Fitting a Helical Minibinder to a Campylobacter DUF411 Protein

How does a pair of helices grip a surface built largely from loops? Loops can expose backbone groups that need hydrogen-bond partners right beside greasy side chains that are better hidden from water, and a binder has to accommodate both. That is the problem this site on a DUF411 domain protein from Campylobacter poses for a 72-residue minibinder.

The target sequence: MKIISLLSAAAIFSTMAFASNIEVYKSPECGCCGNWSKVMKSEGFNVVEYKTNEIMDVKRGAKVPGELSSCHTGLIDGYVIEGHVPADEVKRLLSQKPKDIIGISTPAMPLGSPGMEQDGIEDTYDVIAFYKDGSQKVWATYKGAKKIK

The starting binder: DPLLKEMENQLFNMKMQFIKVYEEGIKGAKSEEERKKAIEIFRLMQSEFKEYMKLYAKILKIRKKEKKKKNQ

Folding the sequences together gives this model.
């Protein structure tokens, strides 16, 4: 039945669209935060942006350590995604579903990270996991868009 | 802690300056010379931020140590 096939396709699509939204909190004037959202959308995430002048309150509520803070804060499936985190590391976090991690962060704004692309520039940077017990560990190391650890 | 809050506000302000230099100075540069100058400024800002983060981490560690001594 053609009606059954259409309903099945719509249900599958709606379920996938609802399953995981990245809620991105950013200052209204942050263009590169928007570029990061575009990268995440191109990687298959649903992204909803919230513009706020109270971004520091969001970071405090999400328990982002000050030294790991970046330009925007993303929330997905109970995890915090702070700053220009590569999509593959978000996917890996969501796949592993660790119970002891609050989130992962690309601190500051490394040139060449997702949404911070600049021709000929590929900073080396760490993605840092921050844990419920207050500890921090390197989650991944990147050079520009390329994972190296 | 009022000192830690003030330092967190400064870290936020430094990040907003990163955004401005990146968007207006690097991506919005009108010449290759302007772009190179903006990249130099961005690198100096990165260095300053890293040093401020180190100071923040030291202060945070000291404050946690003092809090533990009070609770003993």
């Amino acid at each position: 039945m053609k009606i059954i096939s259409l309903l099945s396709a719509a249900a599958i699509f709606s379920t996938m669209a609802f399953a995981s939204n990245i809620e991105v909190y950013k200052s209204p004037e942050c263009g590169c935060c928007g570029n990061w959202s575009k990268v995440m959308k191109s990687e298959g995430f649903n992204v909803v942006e919230y513009k706020t002048n109270e971004i520091m309150d969001v970071k405090r509520g999400a328990k982002v350590p000050g030294e790991l803070s970046s330009c925007h804060t993303g929330l997905i499936d109970g995890y915090v995604i702070e700053g220009h985190v590569p999509a593959d590391e978000v996917k890996r976090l969501l796949s592993q579903k660790p119970k002891d991690i609050i989130g992962i962060s690309t601190p500051a704004m490394p040139l060449g990270s997702p949404g911070m692309e600049q021709d000929g520039i590929e900073d080396t940077y760490d993605v840092i996991a921050f844990y419920k017990d207050g500890s921090q560990k390197v989650w991944a190391t990147y050079k520009g868009a390329k994972k190296i650890k | 802690d009022p000192l830690l809050k003030e330092m967190e506000n400064q870290l936020f302000n430094m990040k907003m300056q990163f955004i401005k230099v990146y968007e207006e100075g690097i991506k919005g540069a009108k010449s290759e010379e302007e772009r190179k100058k903006a990249i130099e400024i961005f690198r100096l800002m990165q260095s300053e931020f890293k040093e401020y983060m180190k100071l923040y981490a030291k202060i945070l560690k000291i404050r946690k140590k003092e809090k533990k001594k009070k609770n003993q």

Nothing here is measured in an experiment; structures and binding outcomes alike are computed predictions. Each candidate adds mutations to the baseline, the best binder so far, and only an improvement replaces that baseline. Residues belong to the binder unless marked as the target's.

Q: Pick the word for the predicted binding of M53→Y: stronger or weaker?

A: Neither; about equal. M53, in helix 2, rests against target E67. The tyrosine cannot be placed reliably, so the contacts offer no explanation, and methionine stays.

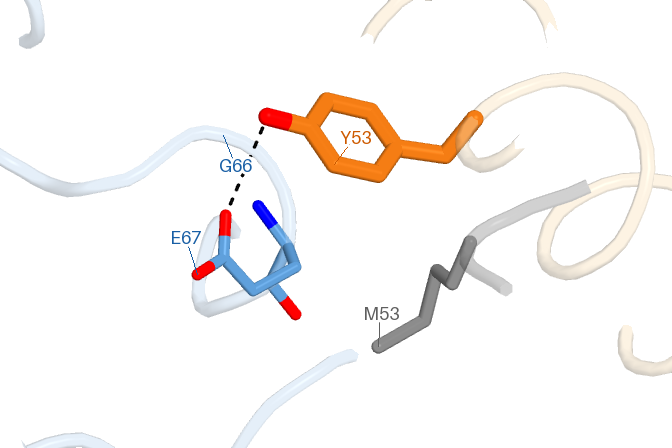
M53→Y beside target G66 and E67, with the old side chain gray, the new one orange and target residues blue. These views use one predicted model apiece and draw its polar contacts as dashes; a bond that most other predictions lack is treated as absent in the text.

Q: Any binding penalty from F12→S?

A: None is predicted, and no bonus either. F12, in helix 1, only grazes target S27 and I55, and serine makes no lasting contact. In this baseline the ring seems to contribute little.

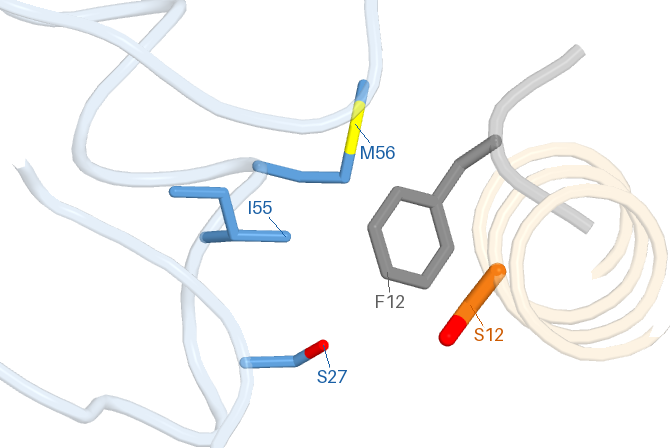
F12→S with target S27, I55 and M56.

Q: Would K5→E/M16→W bind more weakly than the baseline, or more strongly?

A: Probably neither; the predictions are roughly equal. In helix 1, position 5 has no steady hold on the target with either charge. Position 16 trades a brush with target S27 for packing against target E29, without evident net benefit.

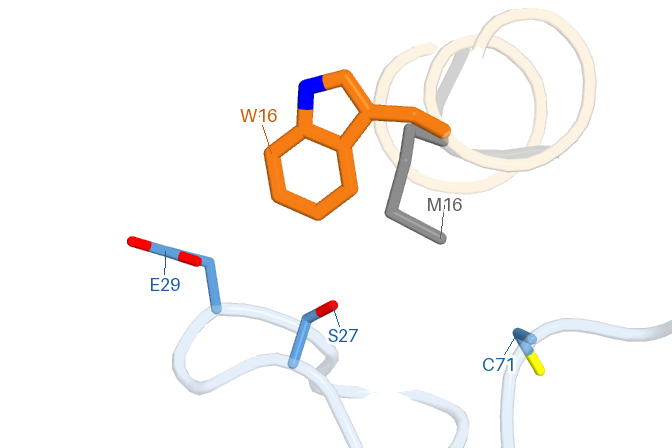
M16→W with target S27, E29 and C71.

Q: Which direction does binding move with M16→V/R35→S?

A: Nowhere; the prediction stays flat. Position 16 shifts its faint contact from target S27 to E29. In helix 2, R35 skims target Q118 and D119, and serine skims just the former. Elsewhere L11 gains packing on target M56, but K15 loses its hydrogen bond to target S69 and E8 nears the like-charged target D57, so the effects may cancel.

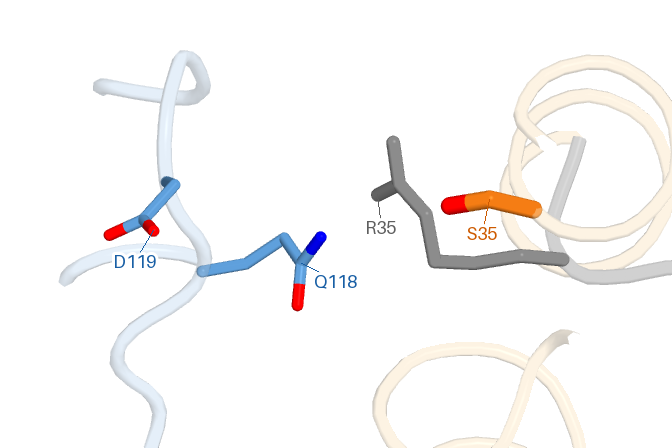
R35→S with target Q118 and D119.

Q: Is the K5→Q candidate a weaker or stronger partner for the target?

A: Apparently neither, as modelled. Glutamine, like lysine, finds no steady partner on the target.

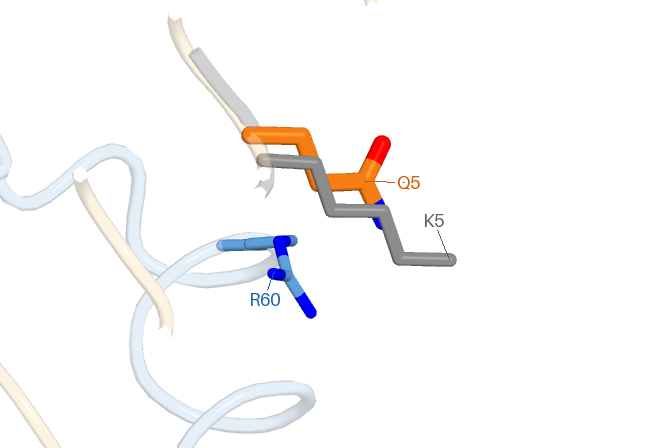
K5→Q with target R60.

Q: If the binder carried K27→L, would binding get stronger?

A: No, it is expected to stay about the same. K27, in helix 1, lightly touches target E117 and Q118, and leucine brushes only the latter. E23 gains a hydrogen bond to the target G31 backbone, but the starting binder remains the baseline.

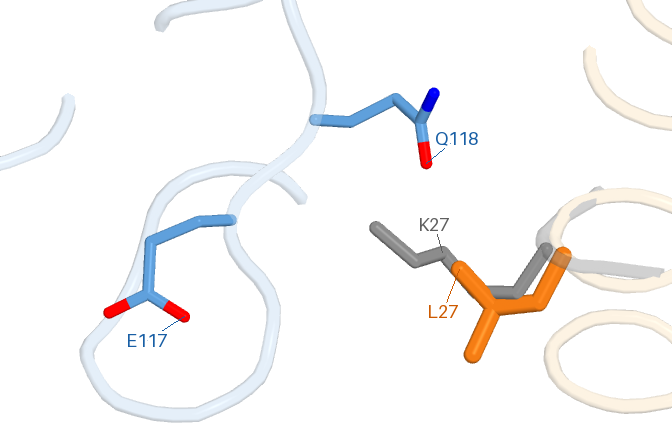
K27→L with target E117 and Q118.

Q: Which word fits the predicted binding of I19→S: stronger or weaker?

A: Stronger, by a wide margin. I19, in helix 1, leans on target C30. Serine instead hydrogen-bonds to the backbone of target G31 and C32 and nestles against that cysteine. F12 now packs against target S27, K59 and C71, although Y22 and E23 lose contacts with target C32. A small hydroxyl side chain plausibly suits this exposed backbone better than a branched hydrocarbon, letting the helix settle differently. S19 joins the baseline.

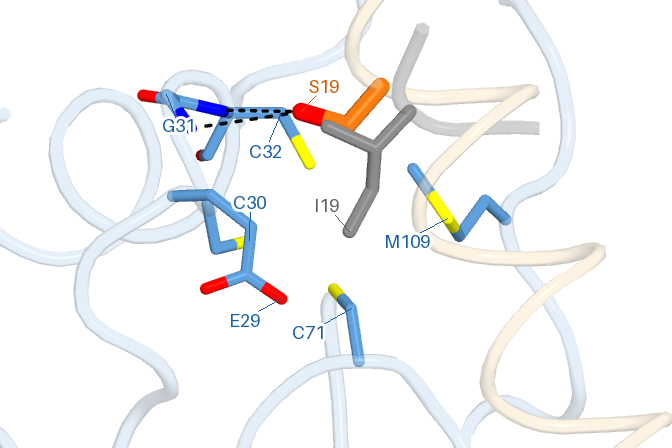
I19→S with target E29, C30, G31, C32, C71 and M109.

Q: Does K15→N carry a binding penalty?

A: No computed penalty, and no bonus. K15, in helix 1, hydrogen-bonds to the side chain and backbone of target S69 and lies against target S70 and M109. Asparagine keeps the backbone bond and packs against target S70 and C71. N9 and the K5 backbone gain hydrogen bonds to target R60, while F12 leaves target S27. The exchange looks even, and the baseline stands.

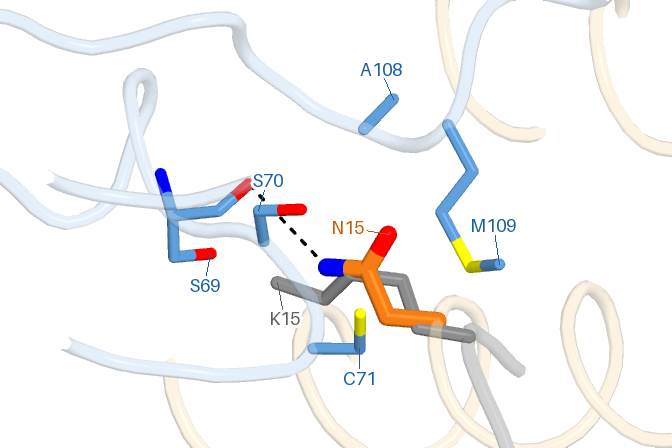
K15→N with target S69, S70, C71, A108 and M109.

Q: Would Y22→F bind more weakly than the baseline, or more strongly?

A: Far more weakly, the prediction says. Y22, in helix 1, packs against target L111, M116 and E117 and hydrogen-bonds to the backbone of that glutamate. Phenylalanine keeps the greasy contacts but, lacking the hydroxyl, lets go of target E117. F12 and K15 lose contacts too, suggesting that the hydroxyl helps position the whole helix. Tyrosine stays.

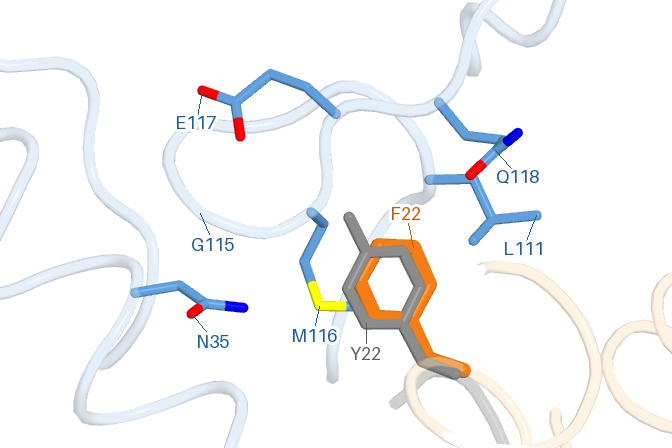
Y22→F with target N35, L111, G115, M116, E117 and Q118.

Q: Which way does binding move with F12→K/F18→M?

A: Downward, as computed. F12 by now spreads across target S27, I55, M56, K59 and C71. Lysine retains only target I55 and adds a hydrogen bond to the target N53 backbone. Position 18, also in helix 1, meets target M109 either way. Lost aromatic packing at 12 is a plausible cause, but the mutations are not separated, and neither is kept.

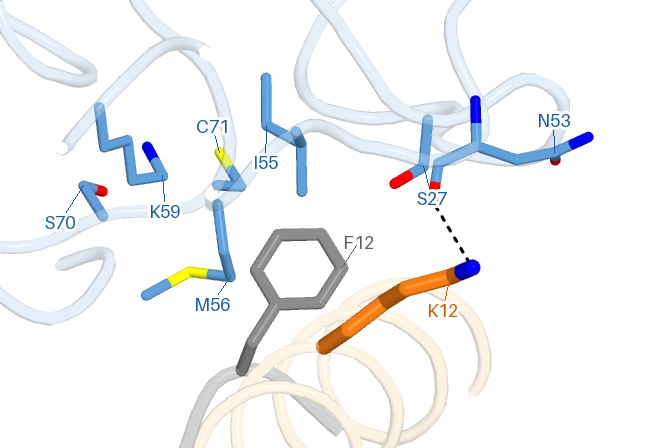
F12→K with target S27, N53, I55, M56, K59, S70 and C71.

Q: Is K5→I/K15→N a weaker or stronger partner?

A: Stronger, it appears from the prediction. Where K5 hardly reaches target R60, I5 hydrogen-bonds to it through the binder backbone, and N9 bonds to it too. N15 again holds the target S69 backbone and packs against target S70 and C71. Q46 gains a hydrogen bond to target D123, while S19 loses its bond to target G31.

Because K15→N alone is neutral, the gain points to I5, by itself or together with N15. The contacts do not say why, since the bonds to target R60 also form with K15→N alone. Both mutations enter the baseline.

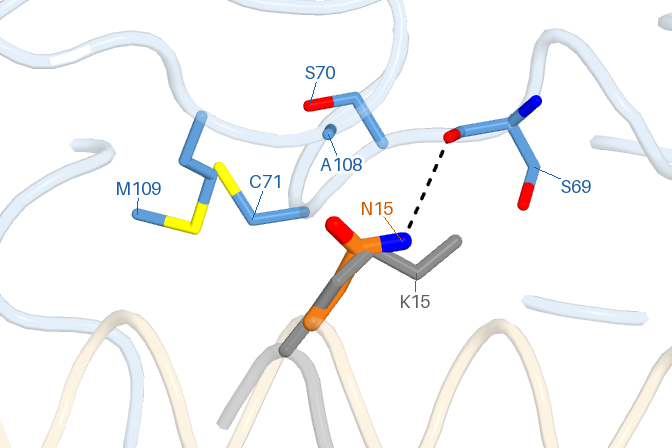
K15→N with target S69, S70, C71, A108 and M109.

Q: If the binder carried N9→S/K27→H, would it hold the target more strongly?

A: No, it is predicted to weaken instead. In helix 1, N9 hydrogen-bonds to target R60, and K27 now does so to target Q118. Both replacements make only glancing contacts, perhaps because they lack the reach. Either loss could matter, and the pair is dropped.

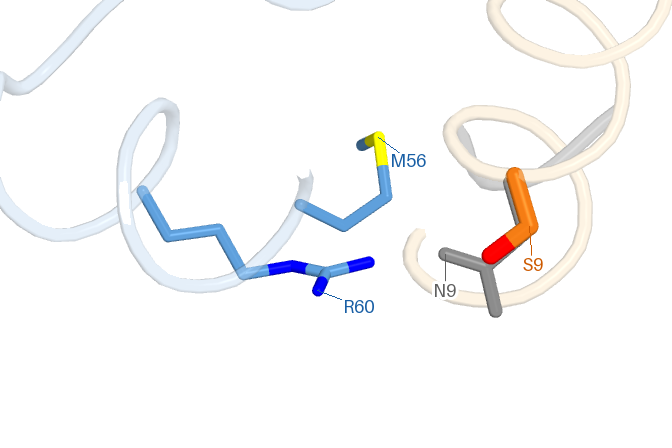
N9→S with target M56 and R60.

Q: Choose the word for the predicted binding of E8→W/I26→N: stronger or weaker?

A: Weaker, and greatly so. Toward opposite ends of helix 1, E8 forms a salt bridge with target R60 and I26 rests on target Q118. Removing the charge or the hydrophobic contact could each be costly, but the modelled arrangement is too uncertain to show what the replacements do. The baseline holds.

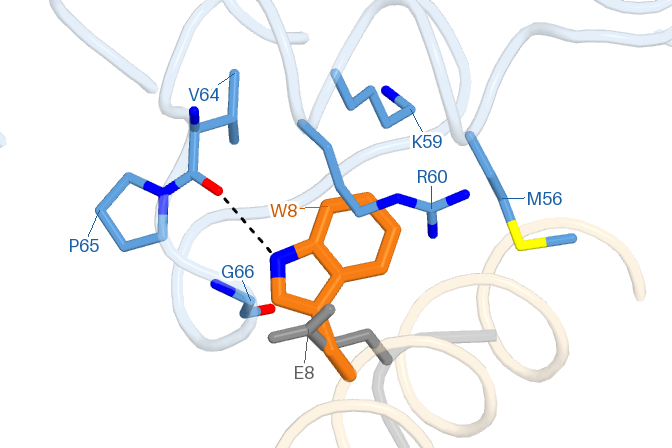
E8→W with target M56, K59, R60, V64, P65 and G66.

Q: Any binding penalty from F12→E/M16→W?

A: Yes, a large predicted penalty. Glutamate hydrogen-bonds to target S27 and still touches target I55, but gives up the ring's contacts with target M56, K59 and C71. Position 16 moves from target S27 and C30 to E29. A charge may sit poorly on this largely nonpolar patch, though tryptophan could share the blame. Neither is kept.

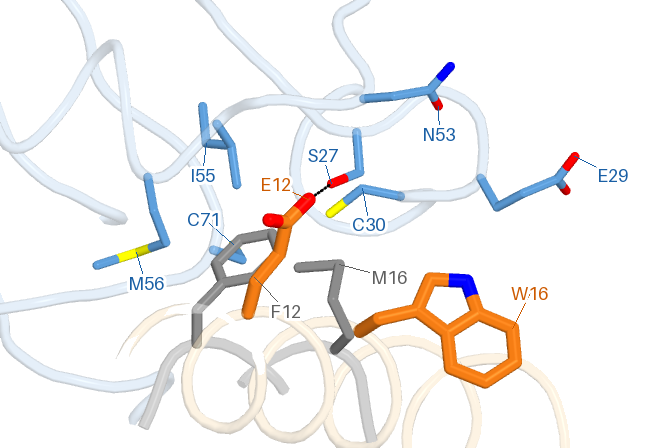
F12→E/M16→W with target S27, E29, C30, N53, I55, M56 and C71.

Q: Would F42→L bind more weakly or more strongly than the baseline?

A: Probably neither; the two compute as roughly equal. F42, in helix 2, covers target L111 and M116, while leucine reaches only the first. F18 picks up contacts with both, which may compensate. Phenylalanine stays.

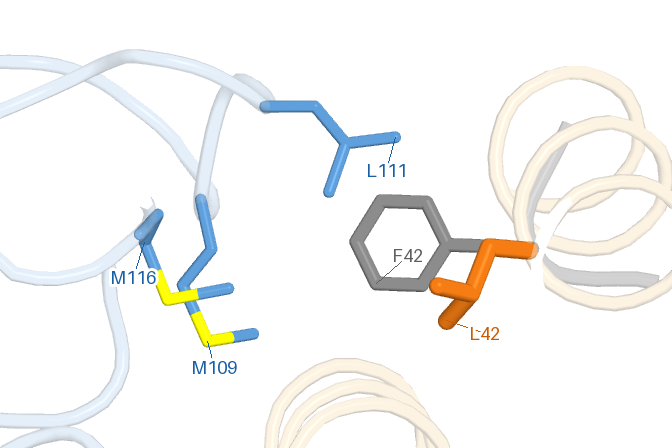
F42→L with target M109, L111 and M116.

Q: In which direction does N15→T move binding?

A: Nowhere; modelled binding stays level. Threonine keeps the packing against target S70 and C71 without the hydrogen bond to the target S69 backbone, so that bond seems dispensable here. N15 remains.

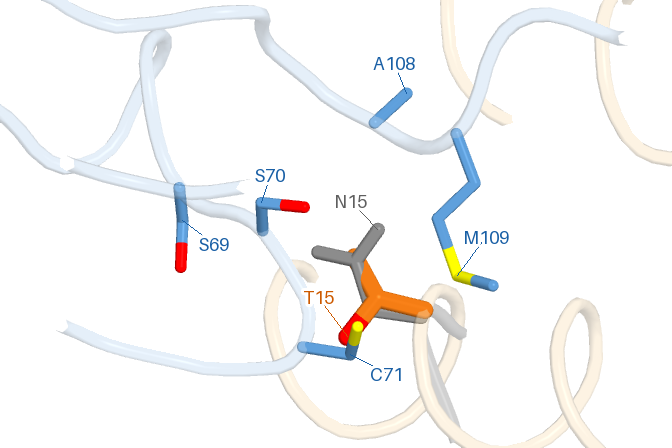
N15→T with target S69, S70, C71, A108 and M109.

Q: Does E8→D/N15→D make a weaker or stronger partner?

A: Weaker, going by the prediction. D8 keeps the charge but is a carbon shorter, and it loses the salt bridge to target R60, merely grazing target M56 and G66. I5 and N9 lose their bonds to that arginine as well. D15 packs as before, with its hydrogen bond moving from the backbone of target S69 to that of S70. Losing the arginine is a plausible cause, though the new charge at 15 may contribute. Both mutations are set aside.

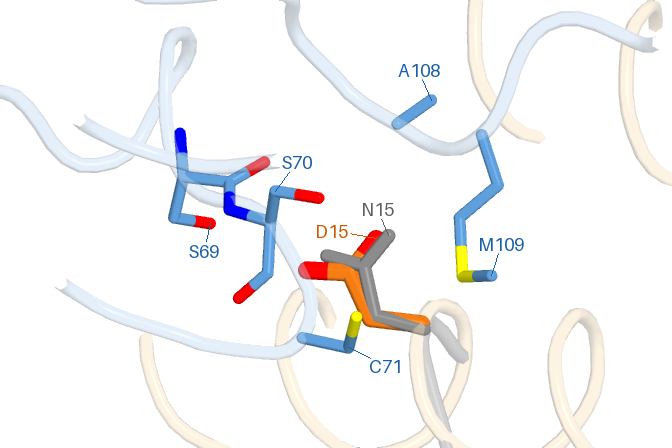
N15→D with target S69, S70, C71, A108 and M109.

Q: If the binder carried I5→W/F12→W, would binding strengthen?

A: No, it is expected to weaken. W5 keeps the backbone bond to target R60 and adds packing there. W12 retains target I55 and M56 but exchanges target K59 and C71 for S27. The bulkier rings may fit less well, though neither can be singled out, and the baseline is unchanged.

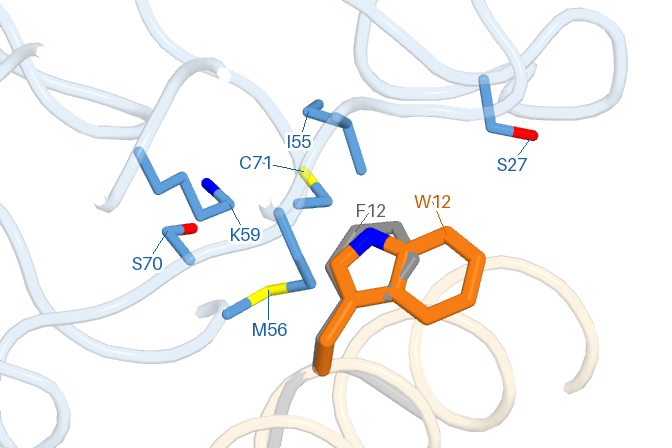
F12→W with target S27, I55, M56, K59, S70 and C71.

Q: Pick the word for the predicted binding of M53→A: stronger or weaker?

A: Stronger. Alanine still touches target E67, while F18 gains packing on target A108 and F42 on target M109; Q46 loses its bond to target D123. A short side chain may let the helices settle closer, although the neutral result for tyrosine on the starting binder argues against a simple size rule. A53 is kept.

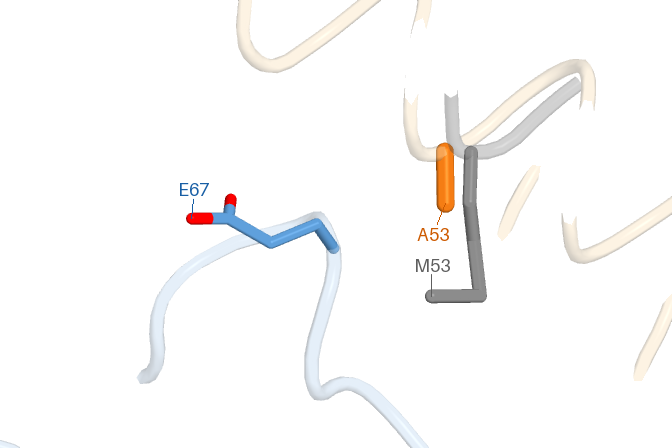
M53→A with target E67.

The best design in the series carries K5→I/K15→N/I19→S/M53→A. It is predicted to bind far better than the start, with a confidently modelled interface.

Its sequence: DPLLIEMENQLFNMNMQFSKVYEEGIKGAKSEEERKKAIEIFRLMQSEFKEYAKLYAKILKIRKKEKKKKNQ

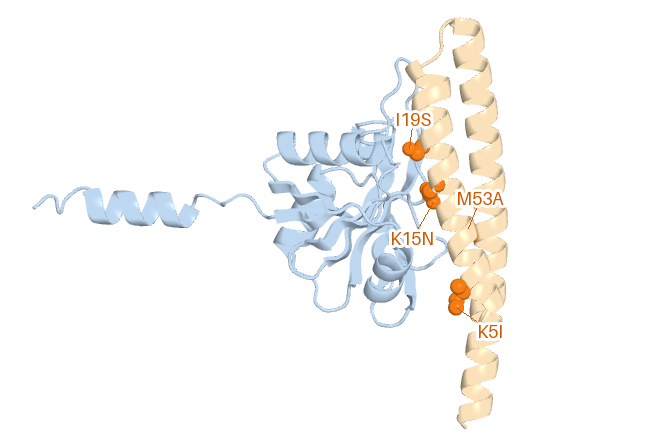
The final complex, with the target pale blue, the binder pale orange and side chains that differ from the start as orange spheres.

So what does this target want from a binder? The predictions favor an interface carried mainly by helix 1, most clearly by serine rather than isoleucine at 19 and by tyrosine at 22, whose hydroxyl reaches the target E117 backbone. In the final model S19 lies against target M109 without its earlier backbone bonds, so its small size may matter as much as its polarity. Paired mutations suggest, less directly, glutamate at 8 and asparagine at 9 for target R60, phenylalanine at 12 for the patch around target I55 and M56, and isoleucine at 26 and lysine at 27 near target Q118. Isoleucine at 5 is favored alongside a small, neutral polar residue at 15.

On helix 2, the predictions favor alanine at 53 and accept phenylalanine or leucine at 42, which joins F18 over the target's hydrophobic loop. R43 keeps its salt bridge to target D123, though no candidate tests it. The changes to avoid, by these predictions, are removing the hydroxyl at 22 and, with less certainty, shortening the side chains that reach target R60 or putting a charge or a larger ring at 12.